The target is an anti-sigma factor antagonist from a Flavobacteriales bacterium; the sequence may be one domain of the protein.

Target sequence: MEFNYTLDKKKKHTVVKLIGNLIAENQTTELLNDIDEHIVDSFIYFVVDLSELDHMNSNGLNILINILTKSRNAGGETVITGLSEKISKLIVITKLNTVFAIADNQEEAVGMFNKEESWL

Starting binder: SRIERLIRLLEKLLEALKKKIKALEKEIRDHPDKDDDEYKELKEDLSFVQNLRKQIKKTVKEEKRRLRAAQ

The predicted pose of the binder on its target:
């Protein structure tokens, strides 16, 4: 029941891949510090890829909200991609589908960043 | 401000979660078989949504402190 993550800087955004089982708040201290460092470096747009995440609970959803909060306060945005059927159900029952932009893949997510900026 | 827009978004979410909790509580109360898999799932969903609502309330308090500090 392990959790791991990667952050991959692209041209104008960071891809945050979450891997395994995200169930406890103490699993993510380093992740959130790394997110803060990316924001200091002016990487304020995040694609959170959940395709390798097997399980998460309410603590896991709260981490997604923390990432959104950090990016939005910095003037950026967060898009979720790679939803499994299981995790998609969690997003819907918690109404987070009304809060997060959700994309099928990274290319679509990047397109959403361009639309969000022009629309705002 | 960006902080104000985020607070409004999160407060809308809190209202949606409050409504979902009431709906789940009603479904649990009205469910005829309190030993089947559906009943257990309803209880797990309720706990899940209640815990998330508590965390979002905490986040809203923190963002409101940030708003005051920025003014």
């Amino acid at each position: 029941m392990e959790f791991n993550y990667t952050l991959d800087k692209k041209k104008k955004h960071t891809v945050v891949k979450l891997i395994g089982n995200l169930i406890a708040e103490n699993q993510t201290t380093e992740l959130l510090n790394d997110i803060d460092e990316h924001i200091v470096d002016s990487f304020i747009y995040f694609v959170v890829d959940l395709s390798e995440l097997d399980h998460m609970n309410s603590n896991g959803l709260n981490i997604l909200i923390n990432i959104l909060t950090k990016s939005r306060n910095a003037g950026g945005e967060t898009v979720i991609t790679g939803l499994s059927e299981k995790i998609s159900k969690l997003i819907v029952i918690t109404k987070l589908n009304t809060v997060f932009a959700i994309a099928d893949n990274q290319e679509e997510a990047v397109g959403m960043f361009n639309k969000e900026e022009s629309w705002l | 401000s960006r902080i104000e827009r985020l607070i409004r978004l999160l407060e809308k979410l809190l209202e949606a979660l409050k409504k979902k909790i009431k709906a789940l509580e009603k479904e649990i109360r009205d469910h005829p078989d309190k030993d089947d898999d559906e009943y257990k799932e309803l209880k797990e969903d309720l706990s899940f949504v209640q815990n998330l609502r508590k965390q979002i309330k905490k986040t809203v308090k923190e963002e409101k402190r940030r708003l005051r500090a920025a003014q």

Every structure and every effect on binding described here was computed, the effects by a structure prediction model scoring the interface; nothing was measured.

## Round 1: R2Y

Arg2 sits near the start of the binder's first helix, where its side chain lay against the target's Gly75. The change replaced this long, positively charged residue with an aromatic one.

The variant scored below the starting design, which remained the best design so far. Tyr2 still lay against Gly75, so the contacts do not explain the drop. Loss of the positive charge is one possible reason.

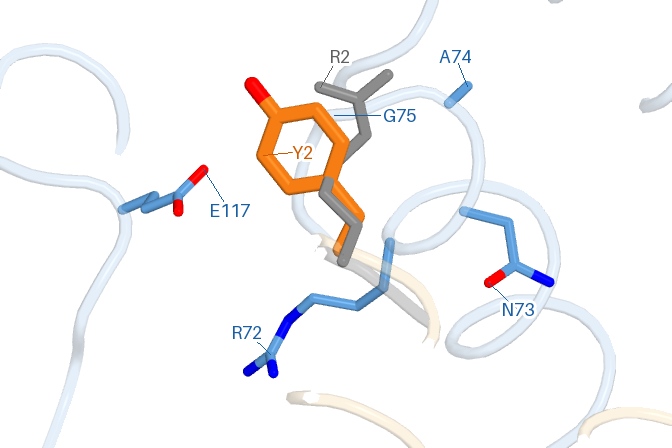
R2Y, with the old side chain gray, the new one orange and the target's residues blue, among them Arg72, Asn73, Gly75 and Glu117. Dashes in these pictures mark polar contacts in a single prediction; the discussion ignores those that don't recur across predictions.

## Round 2: E63V

Glu63, on the binder's second helix, formed a hydrogen bond with the target's Asn73. Valine is smaller, uncharged and unable to hydrogen bond through its side chain.

This change scored below the best design so far and was not kept. Val63 held no lasting contact with the target. Elsewhere, the binder's Arg2 gained a salt bridge with Glu116, a hydrogen bond to the backbone of Gly76 and contact with Arg72, but these did not make up the difference. The likely reason is that Asn73 lost its polar partner.

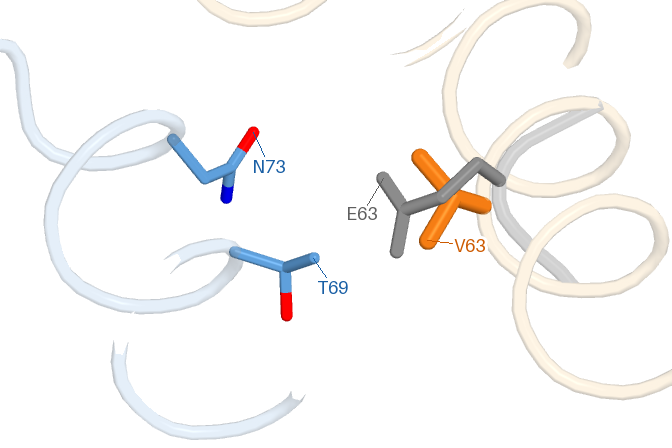
E63V beside the target's Thr69 and Asn73.

## Round 3: N51Y

Asn51, also on the second helix, only grazed the target's Ser58. Tyrosine offered a larger, aromatic side chain that still carries a polar group.

The result was again a score below the best design so far, which stayed unchanged. Yet Tyr51 made more contacts than Asn51 had: it rested against Ser58 and Asn59 and hydrogen bonded to Asn59. The contacts therefore leave the result unexplained, and they show that a busier residue does not guarantee a better predicted interface.

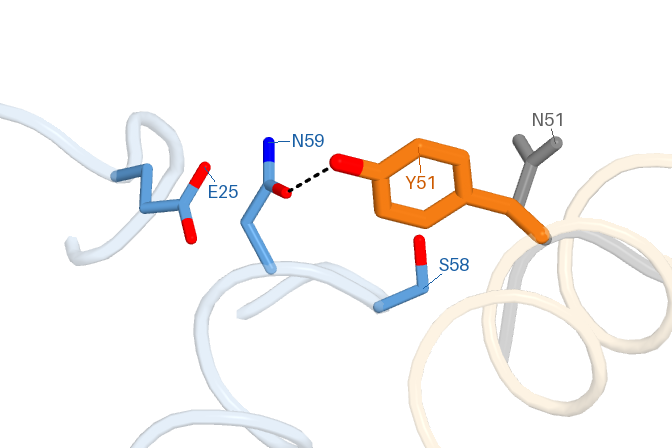
N51Y beside the target's Glu25, Ser58 and Asn59.

## Round 4: N51D and E63Q

Two positions on the second helix changed together. Asn51, still grazing Ser58, became aspartate, while Glu63, hydrogen bonded to Asn73, became glutamine. The first change added a negative charge and the second removed one.

The pair scored above the best design so far and replaced it, so later rounds were built on Asp51 and Gln63. Asp51 touched Ser58 as lightly as before, and Gln63 kept the hydrogen bond to Asn73. The binder's Gln55 also gained a hydrogen bond to Asn62, which may have helped. The round cannot say which change mattered more.

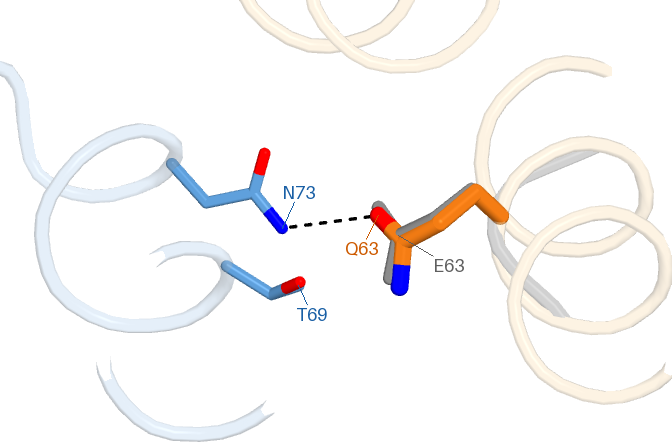
E63Q beside the target's Thr69 and Asn73.

## Round 5: L17A

Leu17, on the first helix, rested against the target's Thr94. Alanine kept the position nonpolar but removed most of the side chain.

It scored below the best design so far, which was retained. Ala17 lost steady contact with the target. A new salt bridge between the binder's Glu41 and the target's Lys89 did not compensate. The probable reason is size: alanine is too small to replace the nonpolar surface that leucine offered.

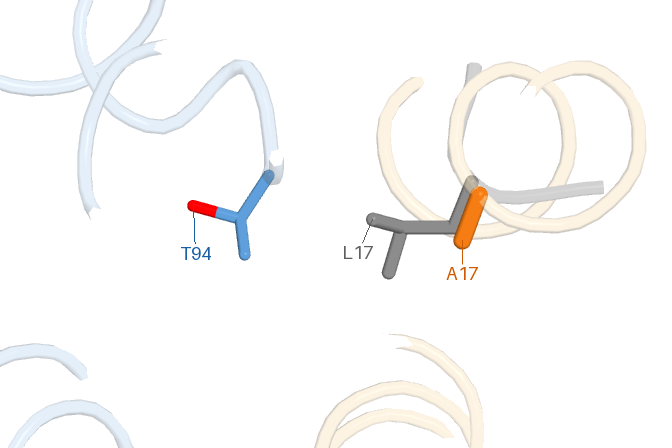
L17A beside the target's Thr94.

## Round 6: K20L

Further along the first helix, Lys20 lay against the target's Ile93. Leucine is more hydrophobic than lysine, but shorter and uncharged.

The variant scored below the best design so far and was set aside. Leu20 made only slight contact with Ile93, and the binder's Asp45 lost its own contact with that residue. Asp51 meanwhile gained a hydrogen bond and closer contact with Ser58. Leucine's shorter reach may be the reason; being hydrophobic was not enough.

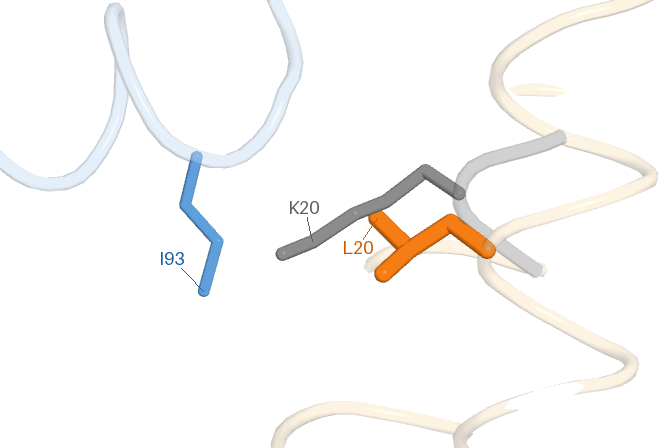
K20L beside the target's Ile93.

## Round 7: L6N

Leu6, on the first helix, rested against the target's Thr69. Asparagine exchanged its nonpolar side chain for a polar one able to hydrogen bond.

That exchange scored below the best design so far, so Leu6 stayed. Asn6 did form a hydrogen bond with Asn73, but its contact with Thr69 was gone. One new polar contact probably did not repay the loss of nonpolar surface.

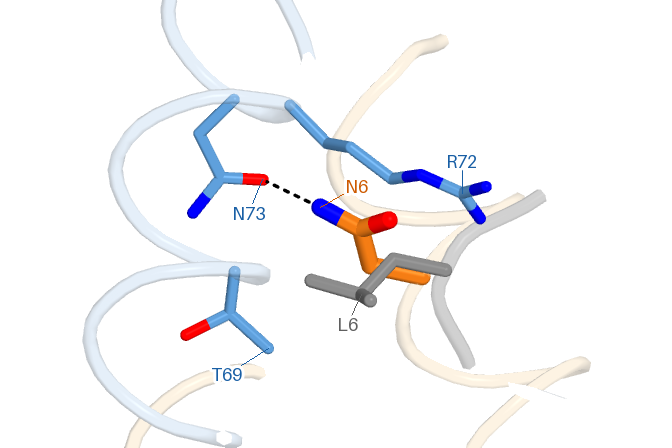
L6N beside the target's Thr69, Arg72 and Asn73.

## Round 8: R2E

Arg2 was again the position changed, its side chain still lying against Gly75. Glutamate reversed the charge, in a neighborhood that includes the target's Arg72.

The score fell below that of the best design so far, and Arg2 was kept. Glu2 touched Arg72 only lightly and lost Gly75, while the binder's Lys20 lost its contact with Ile93. Opposite charges might have been expected to help near Arg72, but did not. Both replacements tried here removed arginine's positive charge, which may be what they had in common.

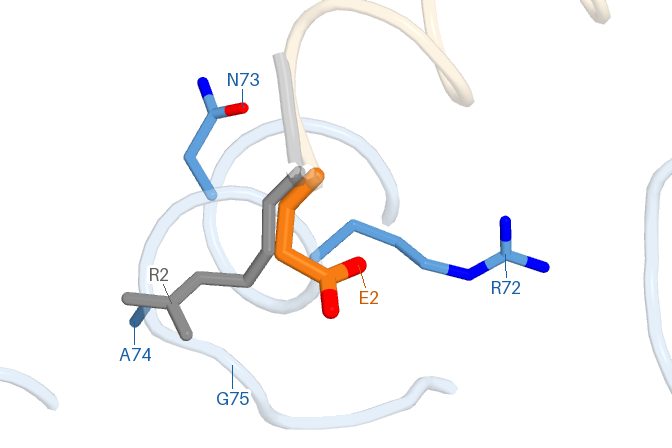
R2E beside the target's Arg72, Asn73, Ala74 and Gly75.

## Round 9: D45W and V49L

These two changes lay one turn apart on the second helix. Asp45 rested against the target's Ile93, while Val49 lightly touched Ile93 and Thr94. Both replacements were larger and more hydrophobic.

The double variant scored level with the best design so far, which was not replaced. Trp45 reached both Leu90 and Ile93, but Leu49 still only brushed Thr94. Near the other end of the interface, Arg2 gained contact with Arg72 and a hydrogen bond to it through its own backbone, and Ile3 also met Arg72. Against this, Leu17 lost Thr94 and Lys20 lost Ile93. Gains and losses may have canceled out.

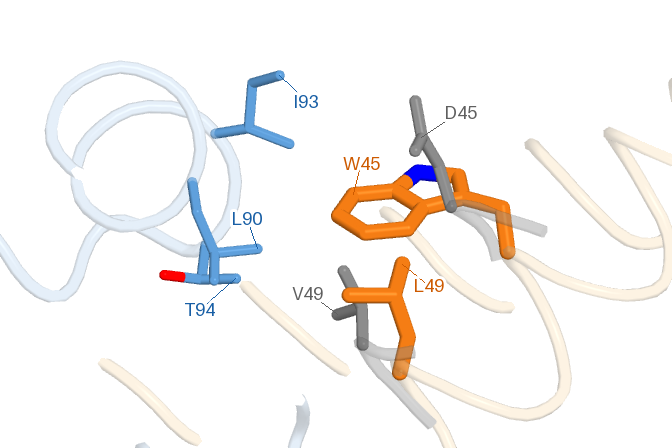
D45W and V49L beside the target's Leu90, Ile93 and Thr94.

## Round 10: R66H

Arg66, towards the end of the second helix, made slight contact with the target's Asn73. Histidine is shorter and less strongly basic.

Here the score came out below the best design so far, and Arg66 was retained. His66 had no lasting contact with the target. The shorter side chain may simply reach less far, though the original contact was so slight that this explanation is tentative.

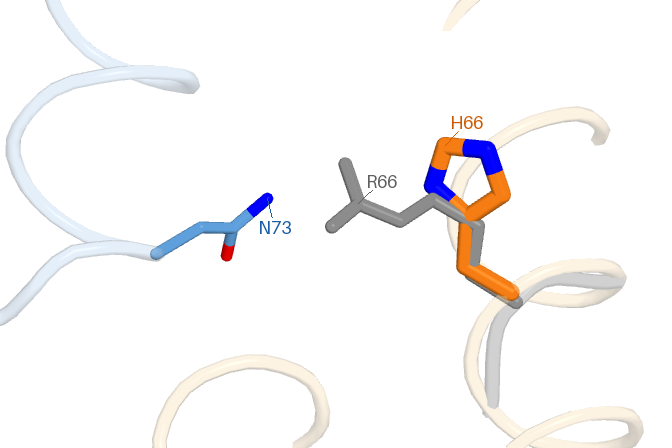
R66H beside the target's Asn73.

## Round 11: L9F and L17R

Both changes fell on the first helix. Leu9 rested against the target's Val99, and Leu17 against Thr94. Phenylalanine kept position 9 hydrophobic but made it bulkier, while arginine put a long, charged side chain at position 17.

Together they scored far below the best design so far, which stood. The model could not place either new side chain with confidence, so there are no reliable new contacts to describe. Extra bulk, the added charge or both could be responsible, and the pair does not separate them.

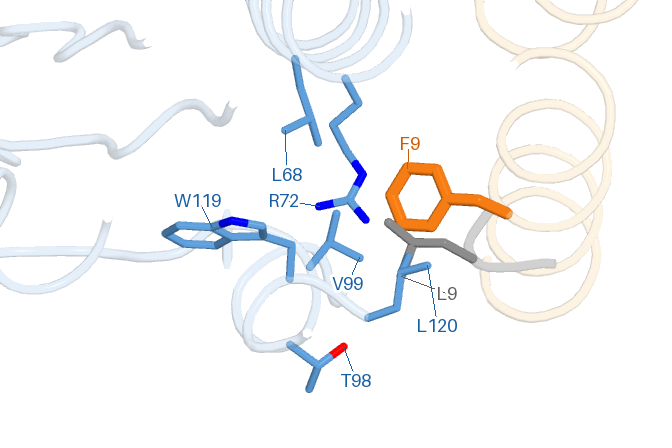
L9F beside the target's Leu68, Arg72, Thr98, Val99, Trp119 and Leu120.

## Round 12: K20M and F48W

Lys20 lay against the target's Ile93. On the second helix, Phe48 touched Asn57, Ser58, Leu61, Leu90 and Thr94. Methionine gave position 20 a flexible, uncharged side chain, and tryptophan enlarged the aromatic group at position 48.

The combination scored below the best design so far and was dropped. Met20 touched Ile93 and Lys95. Trp48 gained Met56 but lost Thr94. The binder's Leu13 also lost Leu96, and Gln55 lost its hydrogen bond to Asn62. Tryptophan's size may have disturbed the fit, but methionine's share is unknown.

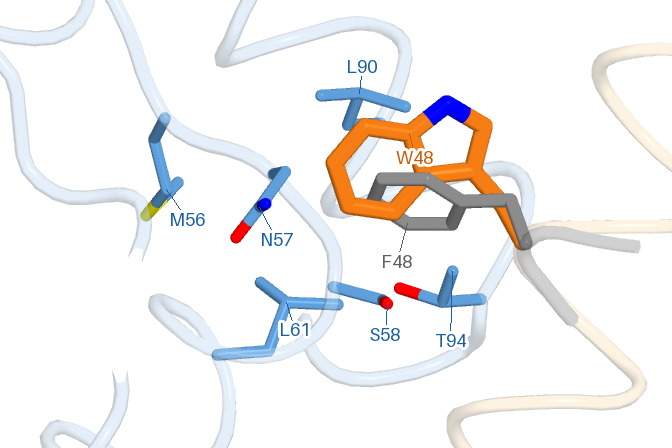
F48W beside the target's Met56, Asn57, Ser58, Leu61, Leu90 and Thr94.

## Round 13: F48L

Position 48 changed alone this time. Phe48 was still in contact with Asn57, Ser58, Leu61, Leu90 and Thr94. Leucine is also hydrophobic, but smaller and not aromatic.

The variant scored far above the best design so far and took its place, so Leu48 was carried forward. It kept every one of those contacts except Leu90. Leu17 gained Lys95, and Gln55 gained a hydrogen bond to the backbone of Ser58, while Lys20 lost Ile93 and Ile56 lost Ile65. A compact nonpolar side chain may suit this site better than a bulky ring, though the contacts alone do not account for so large a gain.

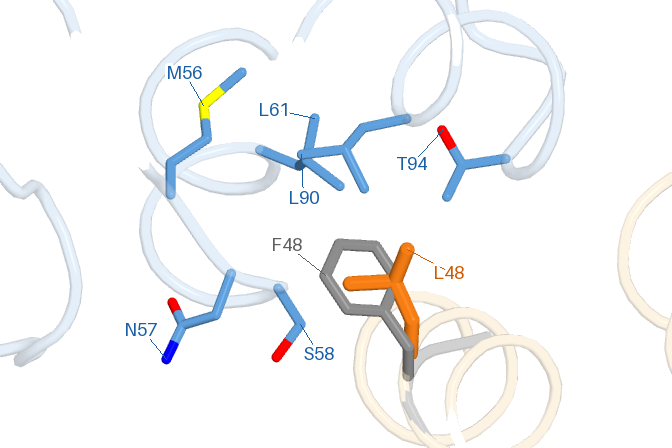
F48L beside the target's Met56, Asn57, Ser58, Leu61, Leu90 and Thr94.

## Round 14: L9M and Q55K

Leu9 rested against the target's Val99. Gln55, on the second helix, lay against Asn62 and hydrogen bonded to Ser58, including its backbone, and to Asn62. Methionine kept position 9 nonpolar, while lysine brought a positive charge to position 55.

The pair scored level with the best design so far and did not displace it. Met9 kept the contact with Val99. Lys55 touched Ser58, Asn59 and Asn62 and hydrogen bonded to Asn59. One set of polar contacts seems to have stood in for another.

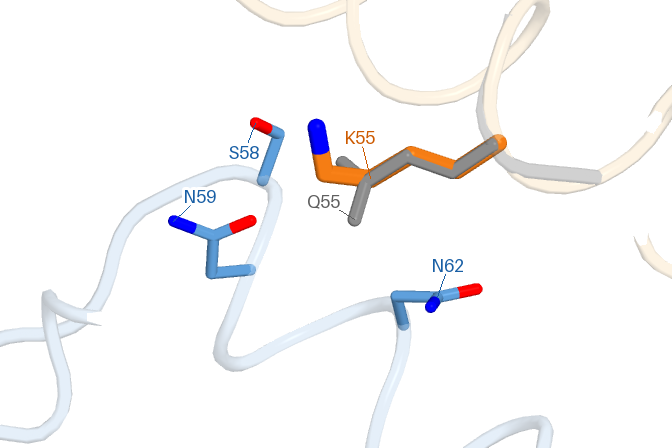
Q55K, made together with L9M, beside the target's Ser58, Asn59 and Asn62.

## Round 15: A16K and Q63E

Ala16, on the first helix, rested against the target's Lys95. Gln63 lay against Thr69 and hydrogen bonded to Asn73. Lysine made position 16 longer and positively charged, and glutamate restored the starting residue at position 63.

The score was level with that of the best design so far, which was kept. Lys16 touched Lys95 and Thr98, and Glu63 preserved both of Gln63's contacts. Extra reach at position 16 may have been offset by placing two positive charges close together.

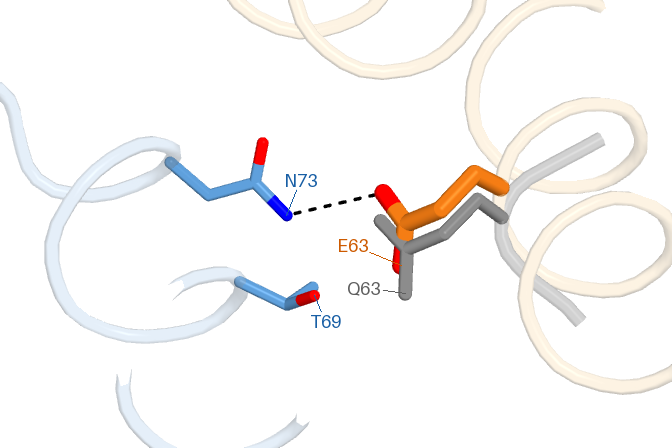
Q63E beside the target's Thr69 and Asn73.

## Round 16: Q55K

The change at position 55 was now made alone. Gln55 had the same contacts as before: hydrogen bonds to Ser58 and Asn62, and packing against Asn62.

Once more the score was level with the best design so far, and Gln55 stayed. Lys55 again touched Ser58, Asn59 and Asn62, with a hydrogen bond to Asn59. Either polar side chain appears able to serve this polar patch.

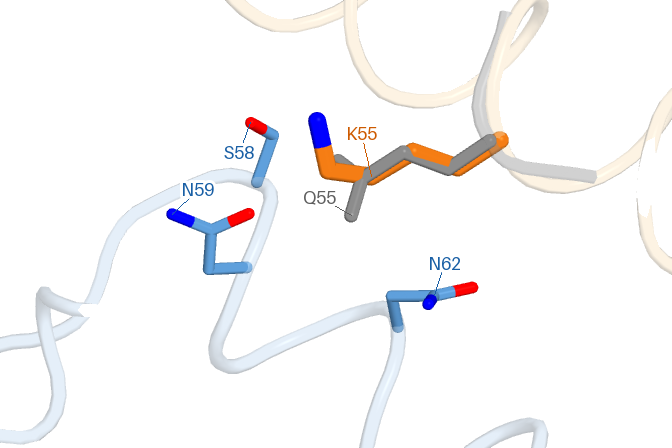
Q55K, made alone, beside the target's Ser58, Asn59 and Asn62.

## Round 17: E38D

Glu38, at the beginning of the second helix, had no lasting contact with the target. Aspartate kept the negative charge on a slightly shorter side chain.

The variant scored level with the best design so far and was not adopted. Asp38 made no lasting contact either. The binder's Lys20 came close to the target's Lys95, which has the same charge, with no visible cost. A conservative change away from the interface would be expected to matter little.

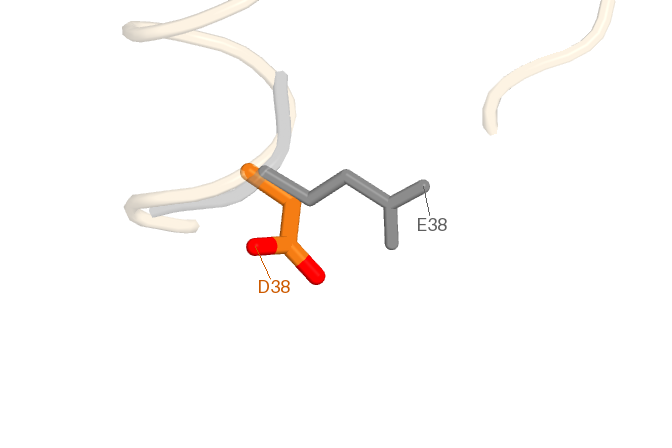
E38D, with no target residue close enough to be drawn.

## The best design and what the target wants

The best design overall was the one from round 13, carrying N51D, E63Q and F48L. It scored far above the starting design.

Final binder: SRIERLIRLLEKLLEALKKKIKALEKEIRDHPDKDDDEYKELKEDLSLVQDLRKQIKKTVKEQKRRLRAAQ

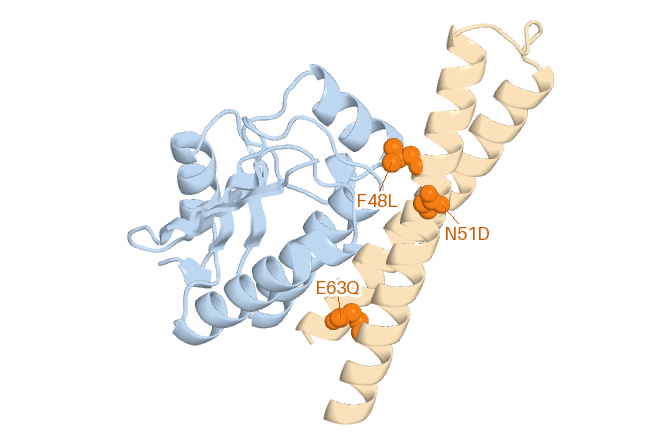
The whole final complex, with the target pale blue, the binder pale orange and the side chains that differ from the start shown as orange spheres.

The predictions favor a two-helix binder with a nonpolar core and polar contacts around it. On the first helix, Leu6, Leu9, Leu13 and Leu17 face Thr69, Val99 and the stretch from Thr94 to Lys95 and Leu96. Position 6 favors leucine over asparagine, and position 17 favors leucine over alanine. Position 9 appears to accept methionine; phenylalanine there was tried only alongside L17R, so the blame for that large drop remains shared.

On the second helix, position 48 matters most among those tested. It favors compact, nonpolar leucine over phenylalanine against Asn57, Ser58, Leu61 and Thr94. Tryptophan also did poorly, though only in company with K20M. Leu52 adds nonpolar contact nearby but was never varied.

Polar side chains suit the edges. Position 63 needs a hydrogen-bonding partner for Asn73: glutamine and glutamate both serve, while valine does not. Position 55 accepts glutamine or lysine beside Ser58, Asn59 and Asn62. Arginine is favored at position 2 over tyrosine or glutamate, and at position 66 over histidine. Lysine is favored over leucine at position 20. At position 51, tyrosine is best avoided; aspartate arrived with E63Q, so its own contribution is uncertain.

The predictions advise against trimming the leucines, putting polar groups in their place or crowding position 48. They also caution against counting contacts: Tyr51 gained several and scored lower, while Leu48 lost one and scored far higher.